A minibinder for a DinB-like protein from Hymenobacter

The target is a DinB-like domain-containing protein from Hymenobacter. Its sequence, which may be one domain of the protein, is: MQQVCRRLYELLELLNHELPTFSAAELSVPPAPGKWSRKEILGHLIDSAANNHRRFVLALTRPEPLLIIPYDQDDWVRCSGYQFSPPVDLLNLWTTYNRQLIRLIGQVPATAHTYRCEFENGYSVTLGWLIEDYAMHLEHHVQQILDRTPR

The site spans helices, strands and loops. The binder has 73 residues in three helices and their connecting loops, and it starts as: SEVARLRRLVRRAKAQVREYVEKNPERFAGLDRSRLFDADGRITEEAFAAGLDAGRGEARFLREFQDKLEAAE

Modelled complex:
Amino acid sequence: MQQVCRRLYELLELLNHELPTFSAAELSVPPAPGKWSRKEILGHLIDSAANNHRRFVLALTRPEPLLIIPYDQDDWVRCSGYQFSPPVDLLNLWTTYNRQLIRLIGQVPATAHTYRCEFENGYSVTLGWLIEDYAMHLEHHVQQILDRTPR
Amino acid sequence: SEVARLRRLVRRAKAQVREYVEKNPERFAGLDRSRLFDADGRITEEAFAAGLDAGRGEARFLREFQDKLEAAE
């Protein structure tokens, strides 16, 4: 878990350093029809923080296995209007929420890492796996935001 | 056996990946469907990234099961 927390902290620093170098158009214009803009991807990471915050707390406080209910990421982004939010507000919310999640993850007891979680499709994982998956998903999208490769 | 169990899980997850790509052609229009899996049957990086972007946990499970199967063989 220390390695996950260190990696998350590094990604927070990276995006905070690099995101201000993008123009308003670069942040708001989707790379193709049906794709999210950089602001919408950042909003999706806020949604991911909120949904996984709930999952981590429930895994720690409720009898195992925790039933993982997926959320509709397109509905969440569409309803949230991230395209119309100031980029600095999205970045600050994402940054501060993830600082709190890093604190939560760092305090998870070693015995809790093996707590069982189940998805609707019947696959079973552990709380430790969910935490690692959260970090992998966050890294994927930070890299996607920072990718300047032409469409 | 564990190998037999992992093979069944891999087969199921592969079927699920094919299904969600087939049923959502607009979302996956940029993905070459002939390249969902490589010559060894592993999910390709292109298909994996597309699954992550679409919020499809099946891509993550498939890679996990394939990694475990390789380690067990």

On the target, the helices present mostly polar side chains, including Gln73, Asp74, Asp133, His137, His140 and Gln144, along with Trp129. The strands offer Phe119, Tyr123 and Val125, and the loops add Pro33, Gly34 and Asn121.

All structures and outcomes here are computed, not measured. Each trial makes replacements in the parent sequence, the best design so far, and is compared with it.

Can changing the binder's Asp40 to Ala and Phe61 to Ile be regarded as beneficial? No, the pair is predicted to be detrimental. A loop loses a negative charge and the third helix loses an aromatic ring. Neither this variant nor the starting design has a dependable position on the target, so contacts cannot explain the difference.

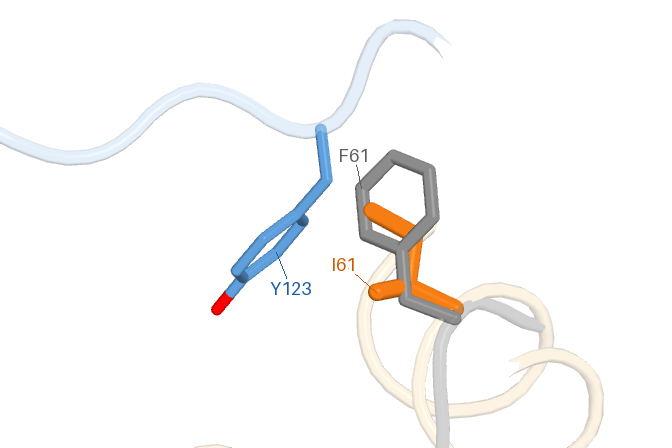
Phe61 to Ile is shown near target Tyr123, the old binder laid onto the new pose, with the old side chain gray, the new one orange and target residues blue. Throughout, dashed lines are the polar contacts of just the one model drawn; the text counts only contacts that most of the models share.

Is the binder expected to hold more tightly or more loosely with Arg60 to Leu? More loosely. The third helix trades a long, positively charged side chain for a hydrophobic one that cannot form a salt bridge, though the uncertain placement shows no particular partner being lost.

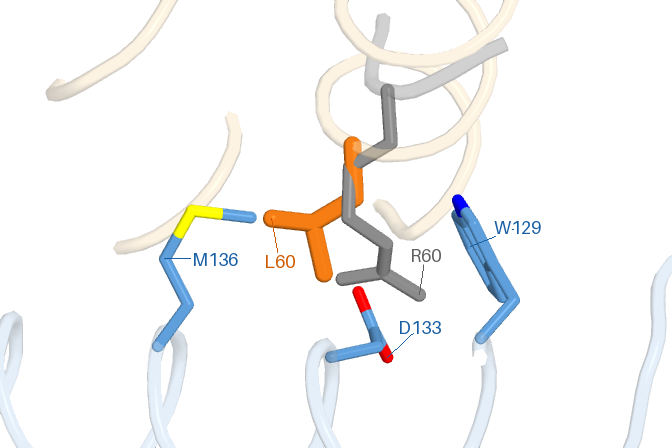
Arg60 to Leu is shown with target Trp129, Asp133 and Met136.

Is predicted binding enhanced by Leu9 to Tyr, Gln16 to His and Ala54 to Glu? No, it is diminished. The binder's first helix gains two rings and its second gains an acid. The docking stays unresolved, and no single replacement can take the blame.

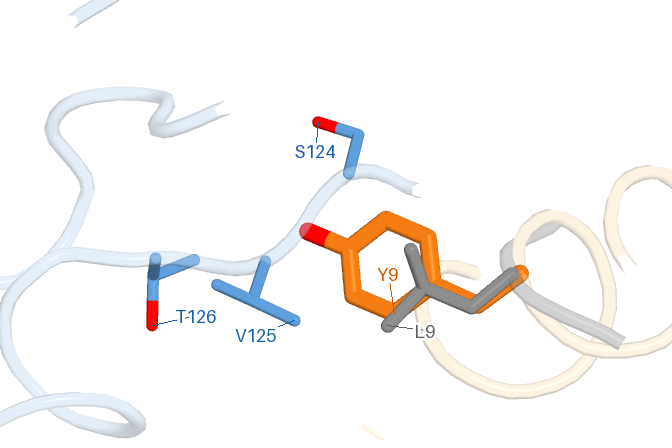
Leu9 to Tyr appears with target Ser124, Val125 and Thr126, the old binder overlaid on the new pose.

How does Phe61 to Ile alone alter the interaction? The modelled interaction is diminished. Isoleucine is still hydrophobic, but it is smaller and branches near the backbone. In this parent sequence the exchange carries a cost that the structures leave unexplained.

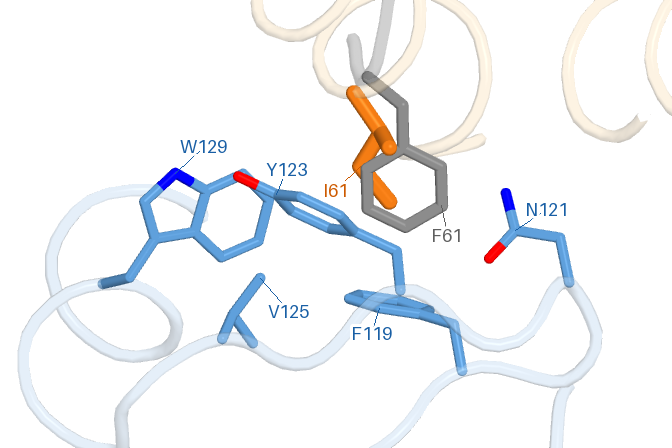
Phe61 to Ile is shown with target Phe119, Asn121, Tyr123, Val125 and Trp129.

Do Ala49 to Asp, Ala54 to Glu and Phe61 to Leu improve the fit? No, predicted binding worsens. Two acids enter the binder's second helix as a ring leaves its third, and there is again no reliable interface to inspect.

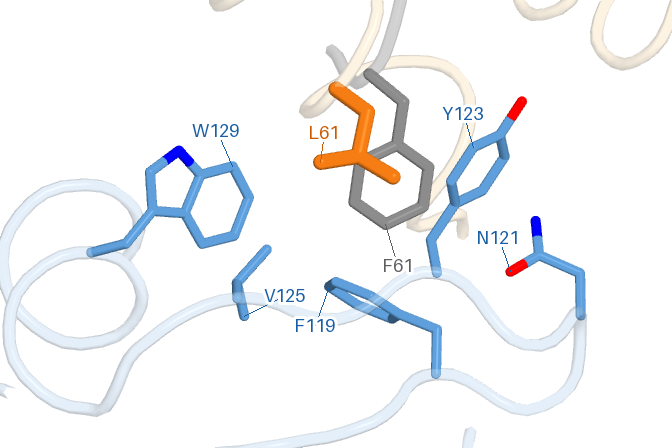
Phe61 to Leu is shown with target Phe119, Asn121, Tyr123, Val125 and Trp129.

Can Leu52 to Pro with Ala54 to Glu be counted as a benefit? No, the computed effect is detrimental. Both sit in the binder's second helix. Proline cannot donate a backbone hydrogen bond and may disturb that helix, but this inference rests on chemistry alone.

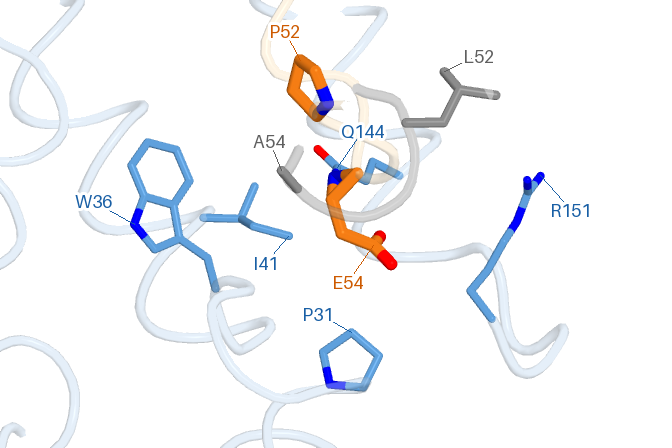
Ala54 to Glu and Leu52 to Pro appear with target Pro31, Trp36, Ile41, Gln144 and Arg151, the old binder overlaid on the new pose.

Would you expect a tighter or looser hold from Ala54 to Asn, Phe61 to Tyr and Phe65 to Met? The prediction is looser. The binder's second helix gains an amide, while in the third one ring gains a hydroxyl and another becomes a flexible chain. Where these groups meet the target is unclear.

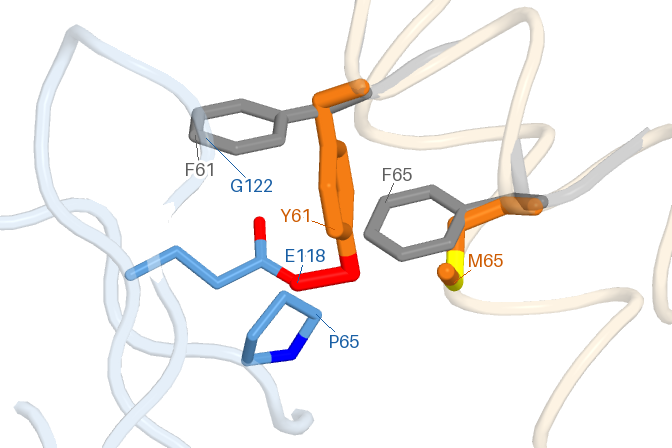
Phe61 to Tyr and Phe65 to Met appear with target Pro65, Glu118 and Gly122, the old binder overlaid on the new pose.

Is binding enhanced by Phe61 to Leu on its own? No, it is predicted to diminish. Leucine suits a helix well, so poor helix formation is an unlikely cause, and the pose is too doubtful to suggest another.

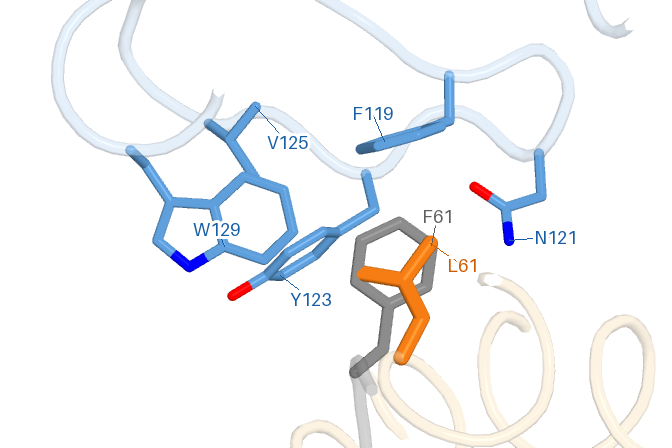
Phe61 to Leu is shown beside target Phe119, Asn121, Tyr123, Val125 and Trp129.

What do Gly55 to Thr and Arg60 to Asn do to the modelled interaction? They diminish it. A binder loop loses the backbone freedom of glycine and the third helix loses a positive charge. Either could matter, and no trustworthy contacts decide between them.

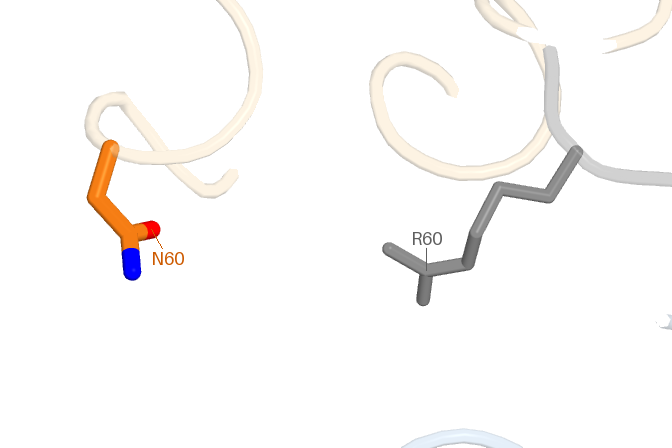
Arg60 to Asn appears with the old binder overlaid on the new pose and no target residue near enough to draw.

Does Asp53 to Thr improve complementarity? No, computed binding worsens. The binder's second helix swaps a carboxylate for a neutral, branched side chain. With the placement unsettled the cause stays open, and the starting design remains the parent sequence.

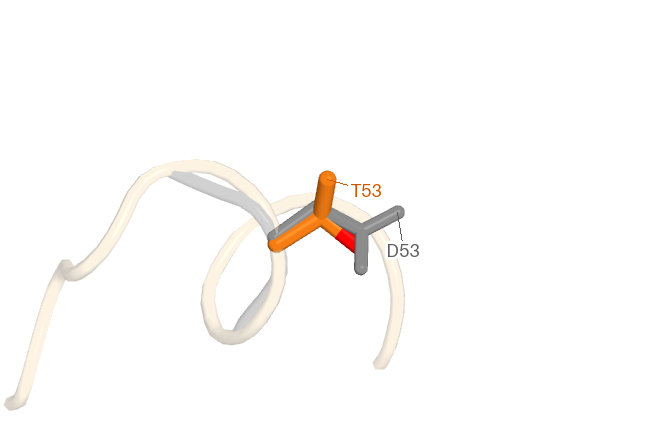
Asp53 to Thr appears with the old binder overlaid on the new pose and no target residue within drawing range.

Can Ala49 to Asn, Gly51 to Leu and Arg56 to Tyr be regarded as beneficial? Yes, the predicted benefit is large, and all three are carried forward. The binder now takes a well-defined position, yet the new side chains do little at the interface. In the second helix, Asn49 only grazes target His140 and Leu51 makes no lasting contact. In the following loop, Tyr56 just brushes target Gln73.

The gain may therefore be indirect. Leucine favors a helix far more than glycine does and could steady the fold, although the trial does not isolate it. Unchanged binder residues make the firmer contacts: Tyr20 hydrogen bonds to target Gln73 and Asp74, Arg27 forms a salt bridge with that same Asp74, and Phe61 rests against target Phe119 and Trp129.

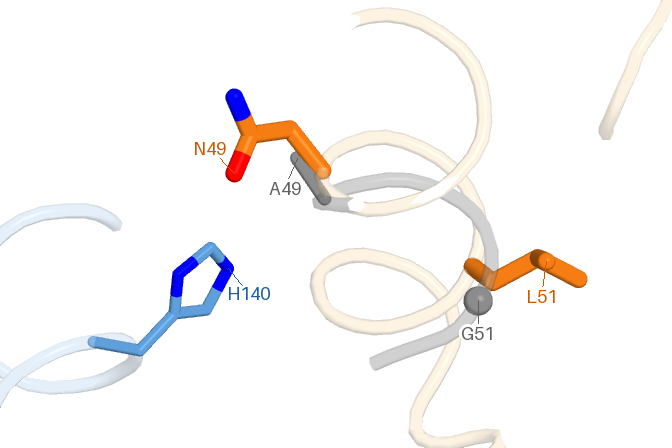
Ala49 to Asn and Gly51 to Leu are shown with target His140.

With Tyr20 to Met and Phe61 to Ile, is the predicted hold tighter or looser than that of the new parent sequence? Far looser. The binder no longer has a definite place on the target. In its first helix, methionine lacks the hydroxyl that suits Tyr20 to target Gln73 and Asp74. In its third, isoleucine removes the ring lying against target Phe119 and Trp129. This trial alone cannot apportion the loss.

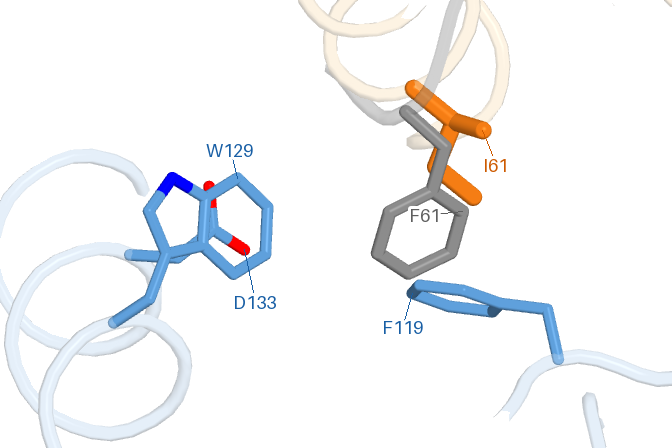
Phe61 to Ile is shown with target Phe119, Trp129 and Asp133.

Is binding enhanced by Arg12 to Tyr, Arg27 to Lys and Phe61 to Met? No, it is predicted to fall sharply, and the binder sits differently on the target. Its loop residue Arg27 pairs with target Asp74, lies against target Gly34 and hydrogen bonds to that glycine's backbone. Lysine keeps the charge but holds none of these contacts, which suggests that arginine's broad hydrogen-bonding tip matters here.

Binder position 12, in the first helix, moves from skimming target Asn121 to lying against target Tyr9 and Glu13. Position 61 leaves target Phe119 and Trp129 for Cys5, Arg6 and Tyr9. Any of the three replacements could contribute to the move.

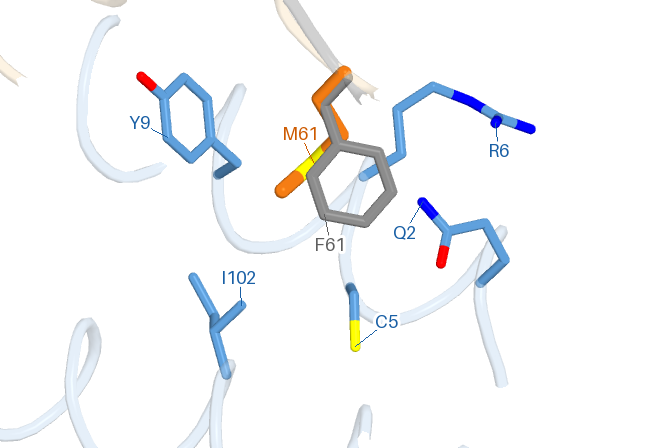
Phe61 to Met appears with target Gln2, Cys5, Arg6, Tyr9 and Ile102, the old binder overlaid on the new pose.

How does Phe61 to Ile alone alter the interaction in the present parent sequence? The modelled interaction is enhanced, and the replacement is kept. Ile61 stays against target Phe119 but gives up Trp129. Binder Arg60 also loses its contact with target Met136, and binder Phe65 with target Phe119, while the backbone of binder Ala54 gains a hydrogen bond to target Gln73. Perhaps the smaller side chain lets this binder settle more favorably.

The same replacement is unfavorable in the starting design, so its value depends on the surrounding sequence. Its success here also points to Tyr20 to Met as the damaging member of the earlier pair.

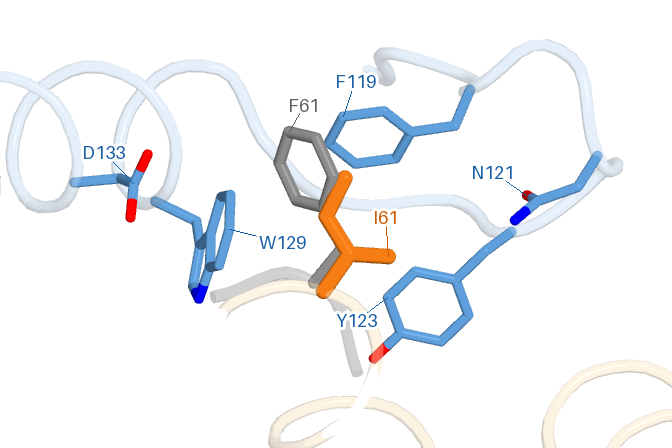
Phe61 to Ile is shown with target Phe119, Asn121, Tyr123, Trp129 and Asp133.

Do Glu64 to Asp and Phe65 to Leu improve complementarity? Yes, predicted binding improves, and both enter the parent sequence. In the binder's third helix, Glu64 simply leans on target Tyr123 and Trp129. Asp64 keeps that packing and hydrogen bonds to both, plausibly because the shorter side chain aligns its carboxylate with the tyrosine hydroxyl and the tryptophan NH.

Leu65 meets target Tyr123 as the phenylalanine does. Binder Lys68 gains a hydrogen bond to that tyrosine, while binder Leu6 loses touch with it. The new hydrogen bonds offer a reasonable explanation, but neither replacement is tested alone.

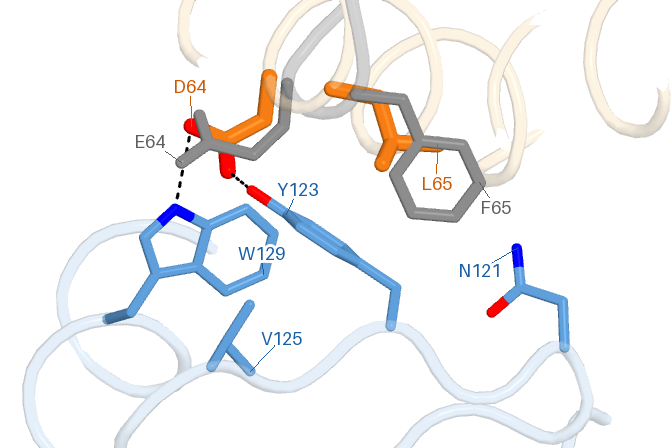
Glu64 to Asp and Phe65 to Leu are shown with target Asn121, Tyr123, Val125 and Trp129.

Can Leu9 to Gly with Glu26 to Tyr be regarded as beneficial? No, it is predicted to be detrimental. Leu9, in the binder's first helix, nestles against target Asn121 and Tyr123, and glycine loses both contacts. In the loop, Tyr26 meets target Pro33 just as glutamate does.

New contacts form between binder Arg12 and target Asn121, binder Ile61 and target Tyr123, and binder Lys68 and the backbone of target Ser124, but they apparently do not compensate. Lost leucine packing, perhaps with a less stable helix, is the likelier cause.

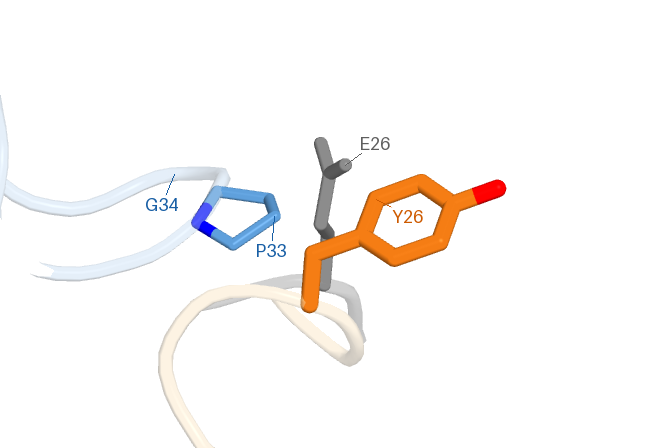
Glu26 to Tyr is shown with target Pro33 and Gly34.

Is the hold expected to be tighter or looser with Arg5 to Lys, Glu26 to His and Tyr56 to Lys? Much looser, and the binder shifts. Position 5, in its first helix, loses a faint contact with target Gly122. Position 26 leaves target Pro33 and only grazes Gly34, while position 56 still brushes target Gln73.

Binder Leu9 slides from target Asn121 to Gly122, and binder Arg12 and Gln16 gain hydrogen bonds to Asn121. Meanwhile, binder Tyr20 loses its hydrogen bond to target Gln73, and binder Arg27 its bond to the backbone of target Gly34. These losses may explain the decline, though which replacement triggers them is unknown.

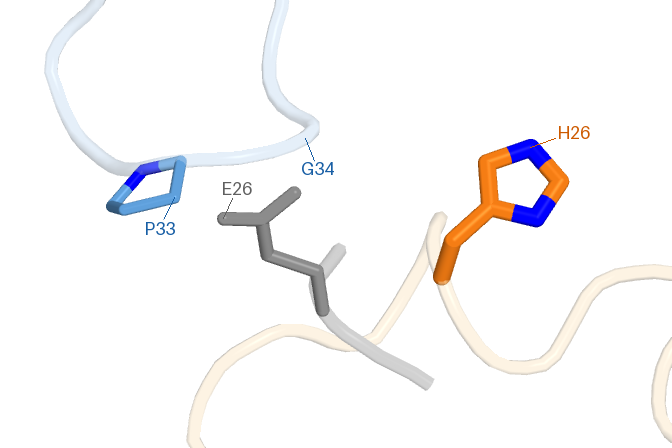
Glu26 to His is shown with target Pro33 and Gly34.

Is binding enhanced by Glu26 to Arg, Phe48 to Tyr and Tyr56 to Phe? No, it is predicted to be essentially unaltered, and the parent sequence stands. Binder position 26 still rests on target Pro33 despite the reversed charge, which makes sense against an uncharged proline. Position 48, in the second helix, has no persistent target contact with either ring, and position 56 skims target Gln73 with or without its hydroxyl.

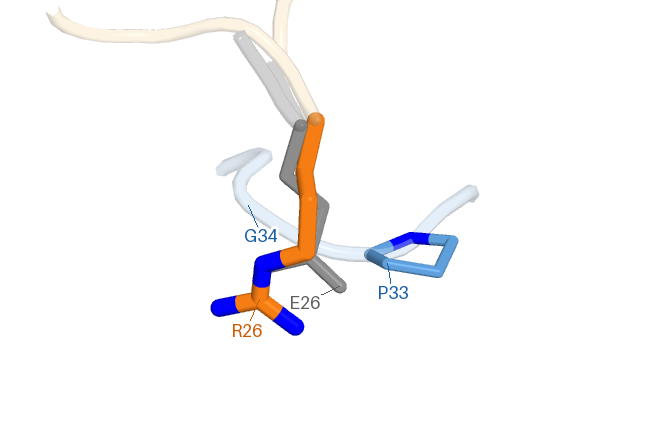
Glu26 to Arg is shown with target Pro33 and Gly34.

The best design of the series carries Ala49 to Asn, Gly51 to Leu, Arg56 to Tyr, Phe61 to Ile, Glu64 to Asp and Phe65 to Leu. It ranks far above the start in predicted binding, and its interface is modelled with confidence. Its sequence is: SEVARLRRLVRRAKAQVREYVEKNPERFAGLDRSRLFDADGRITEEAFNALLDAGYGEARILRDLQDKLEAAE

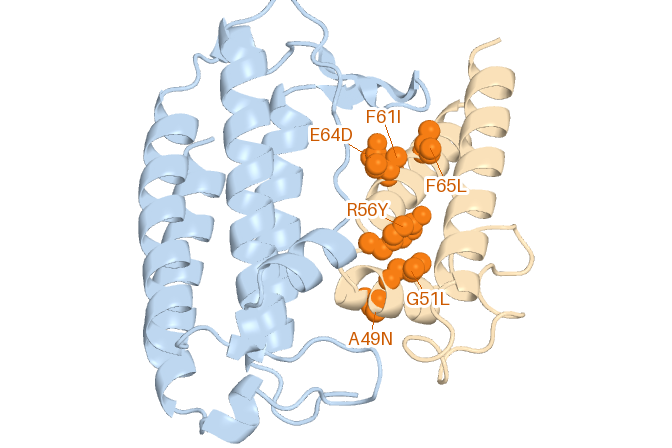
The whole final complex is shown with the target pale blue, the binder pale orange and the side chains that differ from the start as orange spheres.

What does this target want from a binder? At the target's aromatic patch, the predictions favor medium-sized hydrophobic side chains with polar partners alongside. Binder Ile61 covers target Phe119, and binder Leu9 and Leu65 meet target Tyr123. A short acid at binder position 64 hydrogen bonds to Tyr123 and Trp129, with binder Lys68 also bonding to that tyrosine.

On the polar part of the site, they favor binder Tyr20 for target Gln73 and Asp74, and arginines at binder positions 27 and 60 for target Asp74 and Asp133, respectively. The second helix adds Leu52 against target His140, Asp53 bonded to target His140 and Gln144, and the Ala54 backbone bonded to target Gln73. Binder Asn49, Leu51 and Tyr56 are favored as a group despite making little contact, and positions 26, 48 and 56 appear to allow some variation.

The predictions disfavor leucine at binder position 60 and threonine at 53, along with combinations that remove Leu9, Tyr20 or Arg27 or put proline in the second helix. They also favor judging each side chain in its current setting, since isoleucine at position 61 hurts one parent sequence and helps another.